# A minibinder against a teleost CARD domain-containing protein

The starting design is a helical minibinder of 92 residues, set against a CARD domain-containing protein from teleost fish.

Target sequence: MADKQLATVRAQFVNRVTKPVLKQLLDDLLEDRVLNDEEQETVVQENSMRADQARSLIDMVRRKGPTASEKLLSRLKERDPGLFDQLGLRSDPQPAQPV

Starting design: SLFERIKEAFIEPLREEIKKNPKLRKSIYWILEDIEVLIEQGMIFTEEGRQMIENMLSELEEMLEKRSKRELRRRLRRLFREAEREERRRRQ

Predicted starting complex, target first:
């Protein structure tokens, strides 16, 4: 689900995410242990353009699966709620289970 | 197809720079991937799609020689004008 959402909005995310927000997301995902130090370095060191860093980040997180992708969604909502809303993203908690 | 016309417009004027700069080549092919998605989503001729492509070009041009970026812009401008006219005729 979350990885499918990221796939749908990939181009728009890459185009619109700012460099400060991208840096914040990288730090957050390291803290959340979605990325390790080598992976963060790969995103930053192998890509000089902001957009390429964003592409590298979103693709790496998507490949890690839905749990990792949900953490990116949560951190994006925290760091840039305007962009999160513009992309039409949802970071829904599971609905209450029926009785 | 529109995507193949766009791909040719990028590759042809930049062919020699692509050969000698792997980071430029990676950036160009990633941009082409994004454009292909914009076409699939029906966004390529929207104001939003146009702005997204402009942003991609502005960042890419920091890596290009002046002559190359002028030629790329010229080819894309002509291509998008022709493609928009074709799309409008199709909708009428």
């Amino acid at each position: 689900m979350a990885d499918k959402q990221l796939a749908t909005v990939r181009a728009q995310f890459v185009n619109r995410v700012t460099k400060p927000v991208l840096k914040q997301l990288l730090d957050d995902l390291l803290e959340d242990r979605v990325l390790n130090d080598e992976e963060q370095e790969t995103v930053v060191q192998e890509n000089s353009m902001r957009a390429d860093q964003a592409r590298s980040l979103i693709d790496m997180v998507r490949r890690k699966g839905p749990t990792a992708s949900e953490k990116l969604l949560s951190r994006l909502k925290e760091r840039d709620p305007g962009l999160f809303d513009q992309l039409g993203l949802r970071s829904d908690p599971q609905p209450a289970q029926p009785v | 197809s529109l995507f193949e016309r766009i791909k040719e417009a990028f590759i042809e004027p930049l062919r020699e720079e692509i050969k000698k700069n792997p980071k430029l080549r990676k950036s160009i092919y990633w941009i082409l991937e994004d454009i292909e998605v914009l076409i699939e989503q029906g966004m390529i001729f929207t104001e939003e799609g146009r702005q997204m492509i402009e942003n991609m070009l502005s960042e890419l041009e920091e890596m290009l020689e002046k002559r190359s970026k002028r030629e790329l812009r010229r080819r894309l401008r002509r291509l998008f004008r022709e493609a928009e006219r074709e799309e409008r005729r199709r909708r009428q």

The binder meets the target with its second and third helices. From helix 2, Lys26, Ser27, Trp30, Asp34 and Gln41 span a surface that includes the target's Asn47, Asp52, Arg55, Arg10 and Thr8. From helix 3, Glu48, Met52, Asn55, Glu59 and Met63 run past the target's Arg16, Asn15, Arg50 and Met49.

All structures and binding effects here come from computation, not experiment. Each design is built on the working design, the best so far, and compared with it.

## I31Q + M56Q

With I31Q + M56Q, predicted affinity falls. The binder's Ile31 and Met56 only graze the target's Arg55, and Met56 also Asn15. The glutamine design has no reliable pose. Two polar amides may disturb hydrophobic packing between the binder's helices, and the starting design stays.

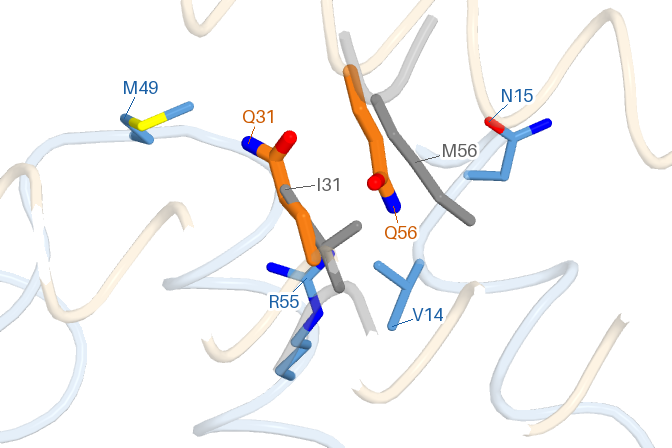
M56Q and I31Q near target Val14, Asn15, Met49 and Arg55, with old side chains gray, new ones orange and target residues blue. These views use one predicted model apiece and draw its polar contacts as dashes; the description keeps to bonds found in a majority of the models.

## D34M + Q41L

Predicted affinity falls for D34M + Q41L. The binder's Asp34 forms salt bridges with target Arg10 and Arg55, while Gln41 hydrogen bonds to target Gln12 and the Thr8 backbone. Hydrophobic side chains can do neither, which may explain why the binder's placement becomes uncertain.

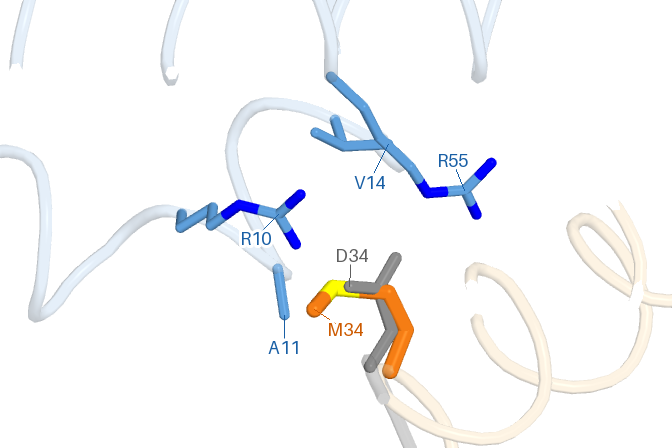
D34M, laid onto the earlier pose, with target Arg10, Ala11, Val14 and Arg55.

## W30D

W30D lowers predicted affinity. The binder's Trp30 rests against target Asp52 and Arg55, and no dependable complex emerges with aspartate. A carboxylate might suit the arginine, but it would also sit near the target's own Asp52, so repulsion is plausible.

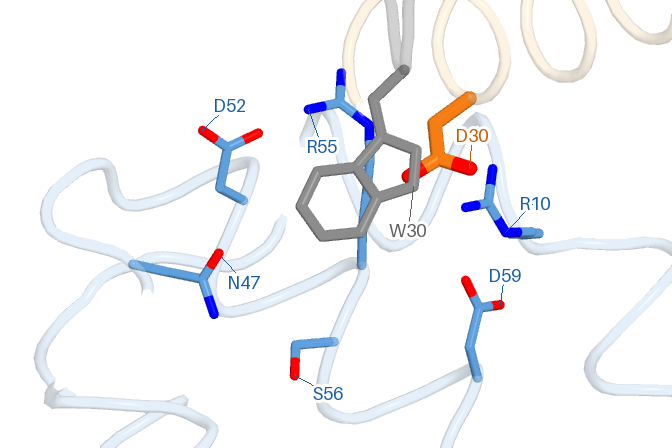
W30D among target Arg10, Asp52, Arg55 and Asp59.

## W30A + E59W

For W30A + E59W, predicted affinity falls. The binder gives up both the Trp30 ring and the Glu59 carboxylate that pairs with target Arg50. Without a trustworthy pose, the two effects cannot be separated.

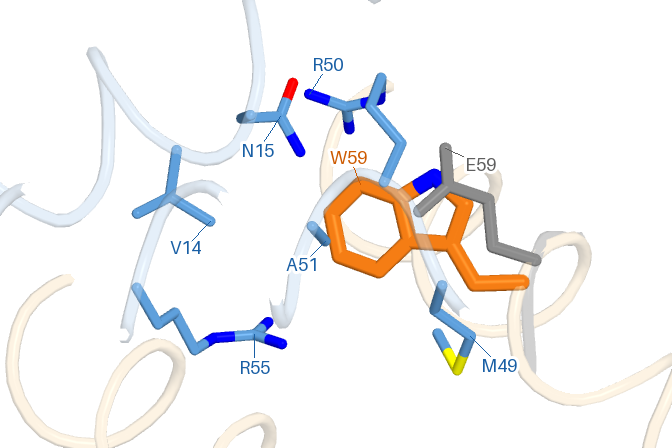
E59W, laid onto the earlier pose, near target Met49, Arg50 and Ala51.

## W30G + V37L

W30G + V37L raises predicted affinity sharply. Where tryptophan lay against target Asp52 and Arg55, the backbone of Gly30 now hydrogen bonds to Arg55. The binder's Val37 had no lasting contact, whereas Leu37 brushes target Ala7, Thr8, Arg10 and Ala11. Binder Glu33 also gains a salt bridge to Arg10, though it comes near the like-charged target Asp59.

Removing the ring may let helix 2 settle closer while leucine fills space further along, but neither substitution is tested alone. Both enter the working design.

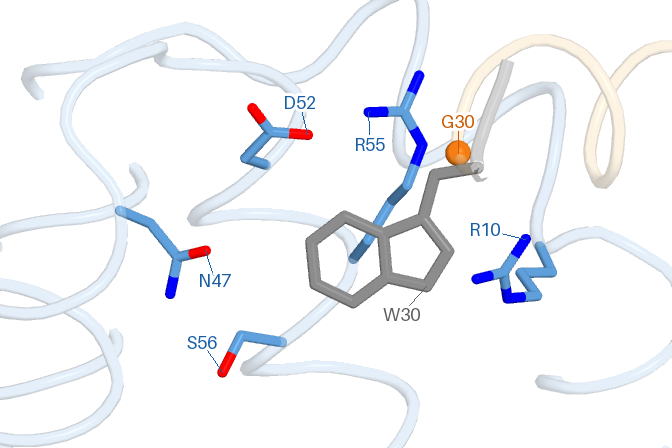
W30G beside target Arg10, Asp52 and Arg55.

## I53V

Predicted affinity rises with I53V, which is carried forward. Neither side chain at this helix 3 position keeps contact with the target, and binder Asp34 loses its contact with target Ala11. The contacts do not explain the gain.

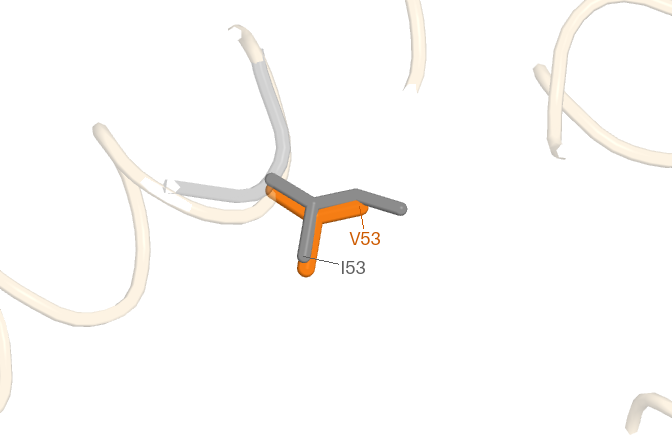
I53V, with no target residue close enough to be drawn.

## N55D

N55D brings a steep fall in predicted affinity. The binder's Asn55 hydrogen bonds to target Asn15, but aspartate makes no persistent contact, and binder Met52 leaves target Ala11. The two side chains are similar in shape, so the loss probably reflects the missing amide donor or the added charge.

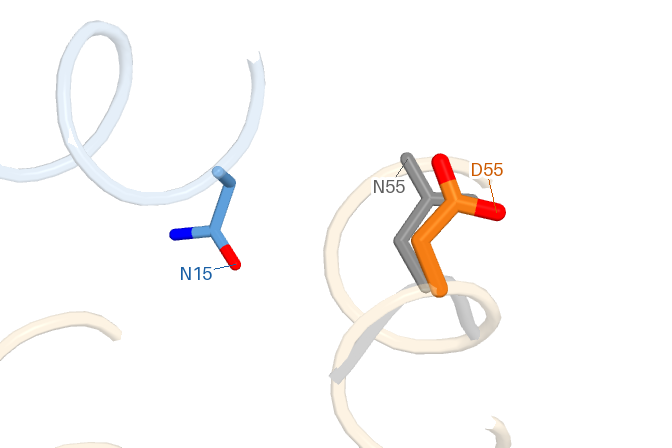
N55D next to target Asn15.

## E33N + Q41E

Under E33N + Q41E, predicted affinity falls sharply. Binder Asn33 merely skims target Arg10, where glutamate formed a salt bridge. Glu41 loses the glutamine's hydrogen bond to the target's Thr8 backbone, as expected if that bond needs a donor. New bonds from binder Lys23 and Glu59 to the target backbone evidently do not compensate.

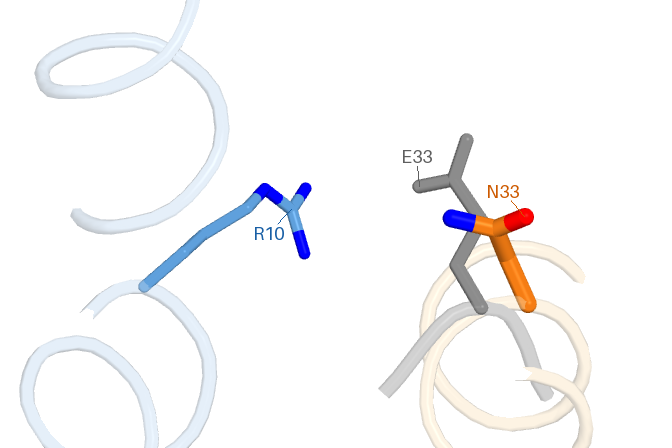
E33N next to target Arg10.

## Q41N + M43D

Q41N + M43D lowers predicted affinity greatly and leaves the pose unresolved. Asparagine retains the amide of binder Gln41 but may be too short to reach the target's Thr8 backbone. In the adjoining loop, aspartate replaces the Met43 side chain that lies against target Gln12.

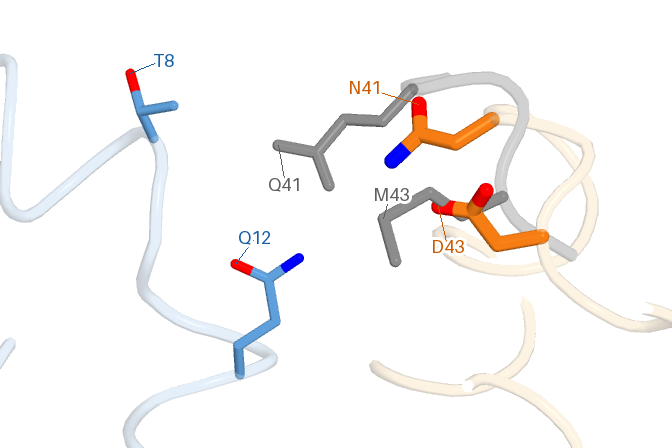
Q41N and M43D with target Thr8 and Gln12.

## D34A + M52E

Predicted affinity falls a long way with D34A + M52E, and no convincing pose is found. Alanine cannot keep the binder's salt bridges to target Arg10 and Arg55. Glutamate puts a charge where binder Met52 covers target Ala11, Gln12 and Asn15, an uncharged patch that offers it no counter-ion. Either could be costly.

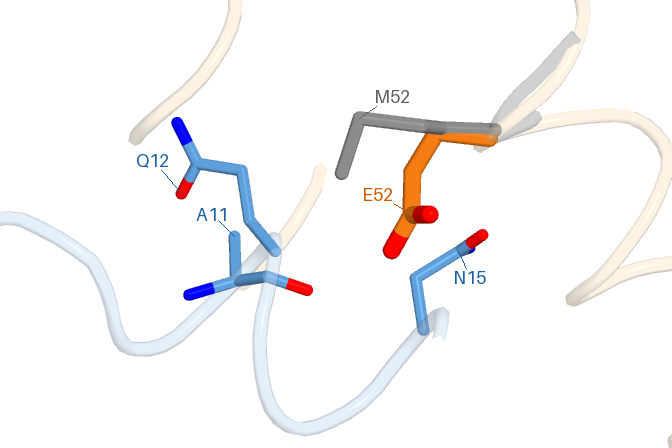
M52E, laid onto the earlier pose, with target Ala11, Gln12 and Asn15.

## K26E + M63L

With K26E + M63L, the fall in predicted affinity is large. Binder Lys26 hydrogen bonds to target Asn47, while Glu26 holds no contact and brings a negative charge toward target Glu46. Leu63 still meets target Met49, as methionine did. The charge reversal is thus the likelier cause, although binder Glu59 also fits less closely against target Arg50.

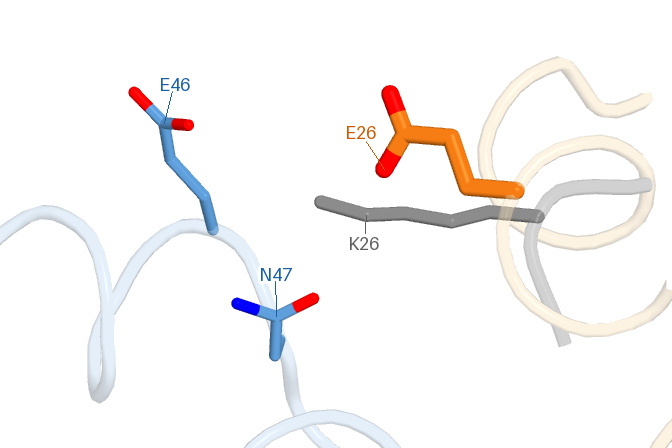
K26E near target Glu46 and Asn47.

## E12P + G30N

E12P + G30N sends predicted affinity sharply down. Binder Asn30 hydrogen bonds to target Asp52 and leans on Arg55, replacing the glycine's backbone bond. Despite new hydrogen bonds elsewhere, binder Glu33 loses target Arg10 and Gln41 loses Thr8, as though the side chain props helix 2 away. Pro12 does not contact the target but could distort helix 1.

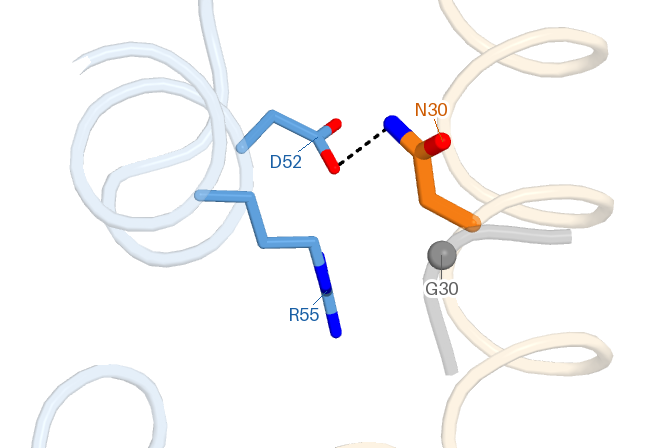
G30N with target Asp52 and Arg55.

## L38P + E48S

For L38P + E48S, predicted affinity falls steeply and the binding mode is uncertain. Binder Leu38 sits against target Ala11, and proline there is likely to disrupt the middle of helix 2. Serine also removes the salt bridge from binder Glu48 to target Arg16, whose share of the loss is unknown.

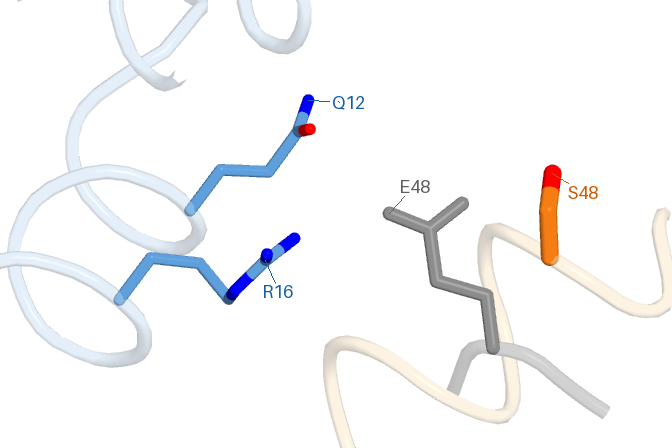
E48S near target Gln12 and Arg16.

## L60I

L60I causes a large fall in predicted affinity. The binder's Leu60 has only a glancing contact with target Met49, and isoleucine has none. Further along, binder Met52 loses both its contact with target Ala11 and its backbone hydrogen bond to Asn15. Branching close to the backbone may alter how helix 3 sits.

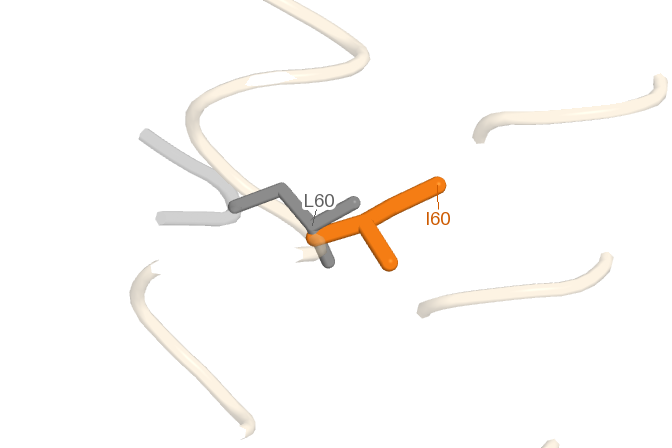
L60I, with the old binder laid onto the new pose and no target residue close enough to be drawn.

## G30A + E33S

Predicted affinity falls heavily with G30A + E33S. Binder Ala30 touches target Arg55 but lacks the glycine's backbone bond. Ser33 loses the salt bridge to target Arg10, and binder Gln41 lets go of Thr8. Even a methyl group may crowd position 30, though the missing charge at 33 could equally be responsible.

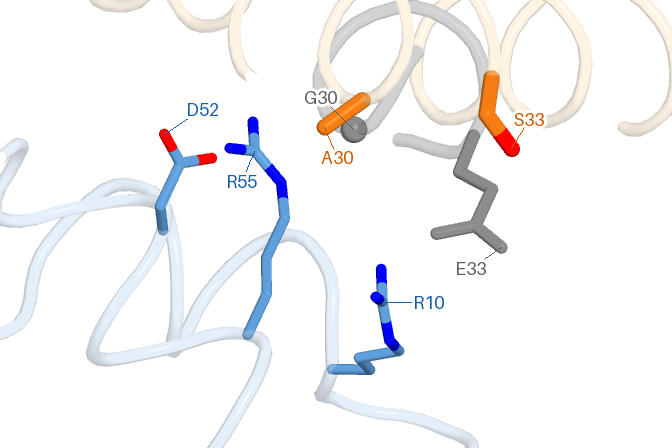
G30A and E33S with target Arg10, Asp52 and Arg55.

## Q41H

Q41H alone lowers predicted affinity sharply. Histidine only brushes target Thr8, without the glutamine's bond to its backbone, and binder Glu59 loosens against target Arg50. This suggests that position 41 needs both the reach and the flexible amide of glutamine, consistent with the leucine, glutamate and asparagine designs.

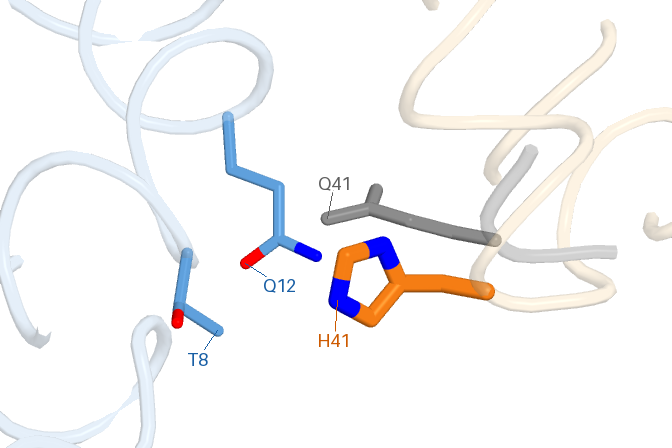
Q41H beside target Thr8 and Gln12.

## K26L + E59R

With K26L + E59R, predicted affinity falls far, and the complex cannot be placed reliably. Leucine cannot form the hydrogen bond from binder Lys26 to target Asn47. Arginine turns the attraction between binder Glu59 and target Arg50 into probable repulsion.

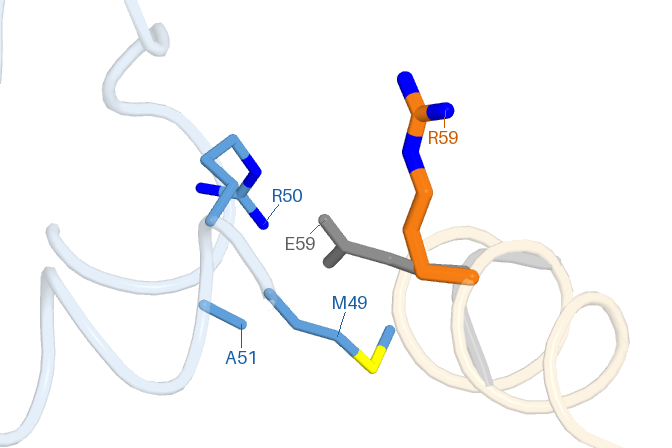
E59R, laid onto the earlier pose, with target Met49, Arg50 and Ala51.

## N55G + L60H

N55G + L60H produces a steep fall in predicted affinity. Binder Gly55 loses the hydrogen bond to target Asn15 and may weaken helix 3. His60 meets target Met49 more fully than leucine did, and binder Asp34 and Leu37 gain contacts. Yet binder Met52 loses Ala11 and its backbone bond to Asn15, as with L60I, again suggesting a displaced helix.

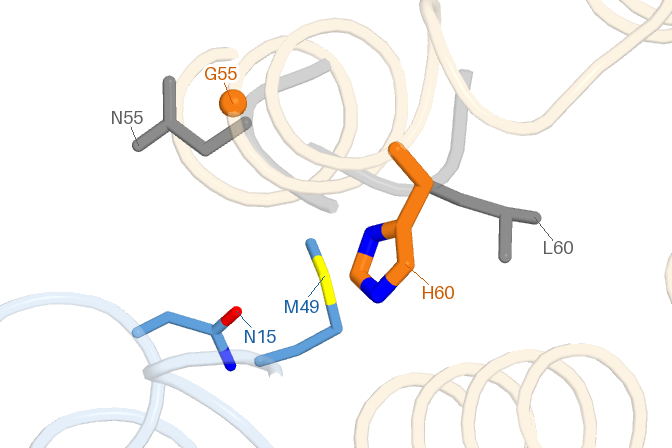
L60H and N55G with target Asn15 and Met49.

## K23V + E48A

Predicted affinity rises with K23V + E48A. Binder Lys23 only grazes target Gln45 and Ser48, whereas Val23 nestles against Met49. Binder Lys26 gains contact with target Asp52, while Glu59 leaves Met49. Ala48 gives up the salt bridge to target Arg16, so that pair appears dispensable here. The new hydrophobic contact may account for the gain, but it is not isolated. Both substitutions are kept.

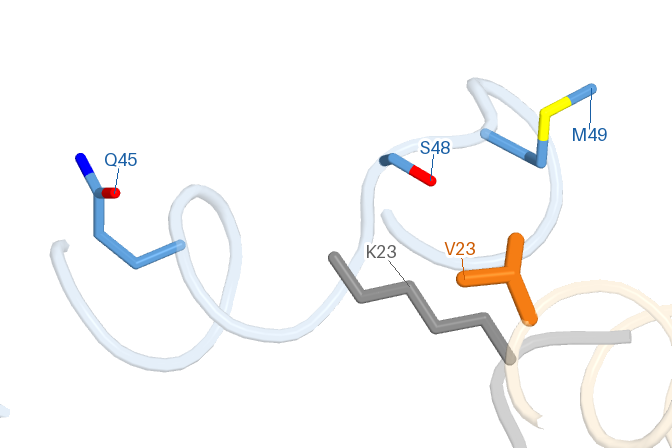
K23V near target Gln45, Ser48 and Met49.

## The resulting design

The best design overall carries K23V + W30G + V37L + E48A + I53V. Its predicted affinity is far above that of the start, and its interface is modelled with confidence.

Final sequence: SLFERIKEAFIEPLREEIKKNPVLRKSIYGILEDIELLIEQGMIFTEAGRQMVENMLSELEEMLEKRSKRELRRRLRRLFREAEREERRRRQ

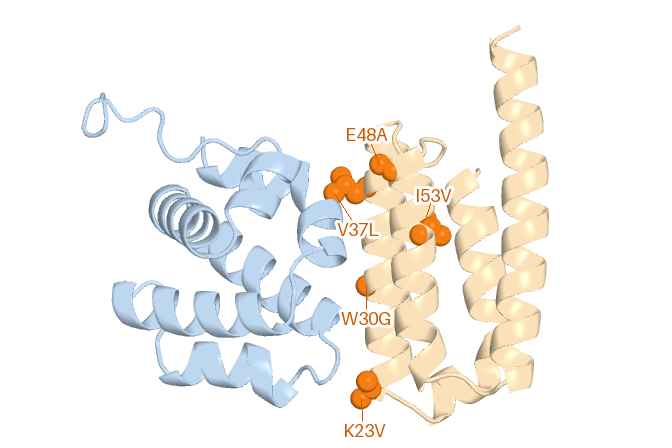
The whole final complex, with the target pale blue, the binder pale orange and side chains that differ from the start as orange spheres.

## What this target wants from a binder

The predictions favor acidic side chains facing the target's arginines: binder Glu33 and Asp34 at Arg10, Asp34 also at Arg55, and Glu59 at Arg50. The acid opposite Arg16 can be spared. They also favor neutral amides at binder positions 41 and 55, glutamine for the target's Thr8 backbone and asparagine for its Asn15, each supported by a single substitution. Binder Lys26 and Ser27 supply hydrogen bonds around target Glu46, Asn47 and Asp52.

Hydrophobic side chains complete the modelled interface, with binder Val23 and Met63 on target Met49, and Leu38, Met43 and Met52 across target Ala11, Gln12 and Asn15. Glycine at 30, accompanied by leucine at 37, appears to let the binder's backbone approach target Arg55. Just off the interface, leucine is preferred at 60 and valine at 53.

The predictions argue against restoring a side chain at binder position 30, altering the amides at 41 and 55, reversing the charges at 26 or 59, or placing proline within a helix. Much of that evidence comes from paired substitutions, so the individual contributions remain inferences.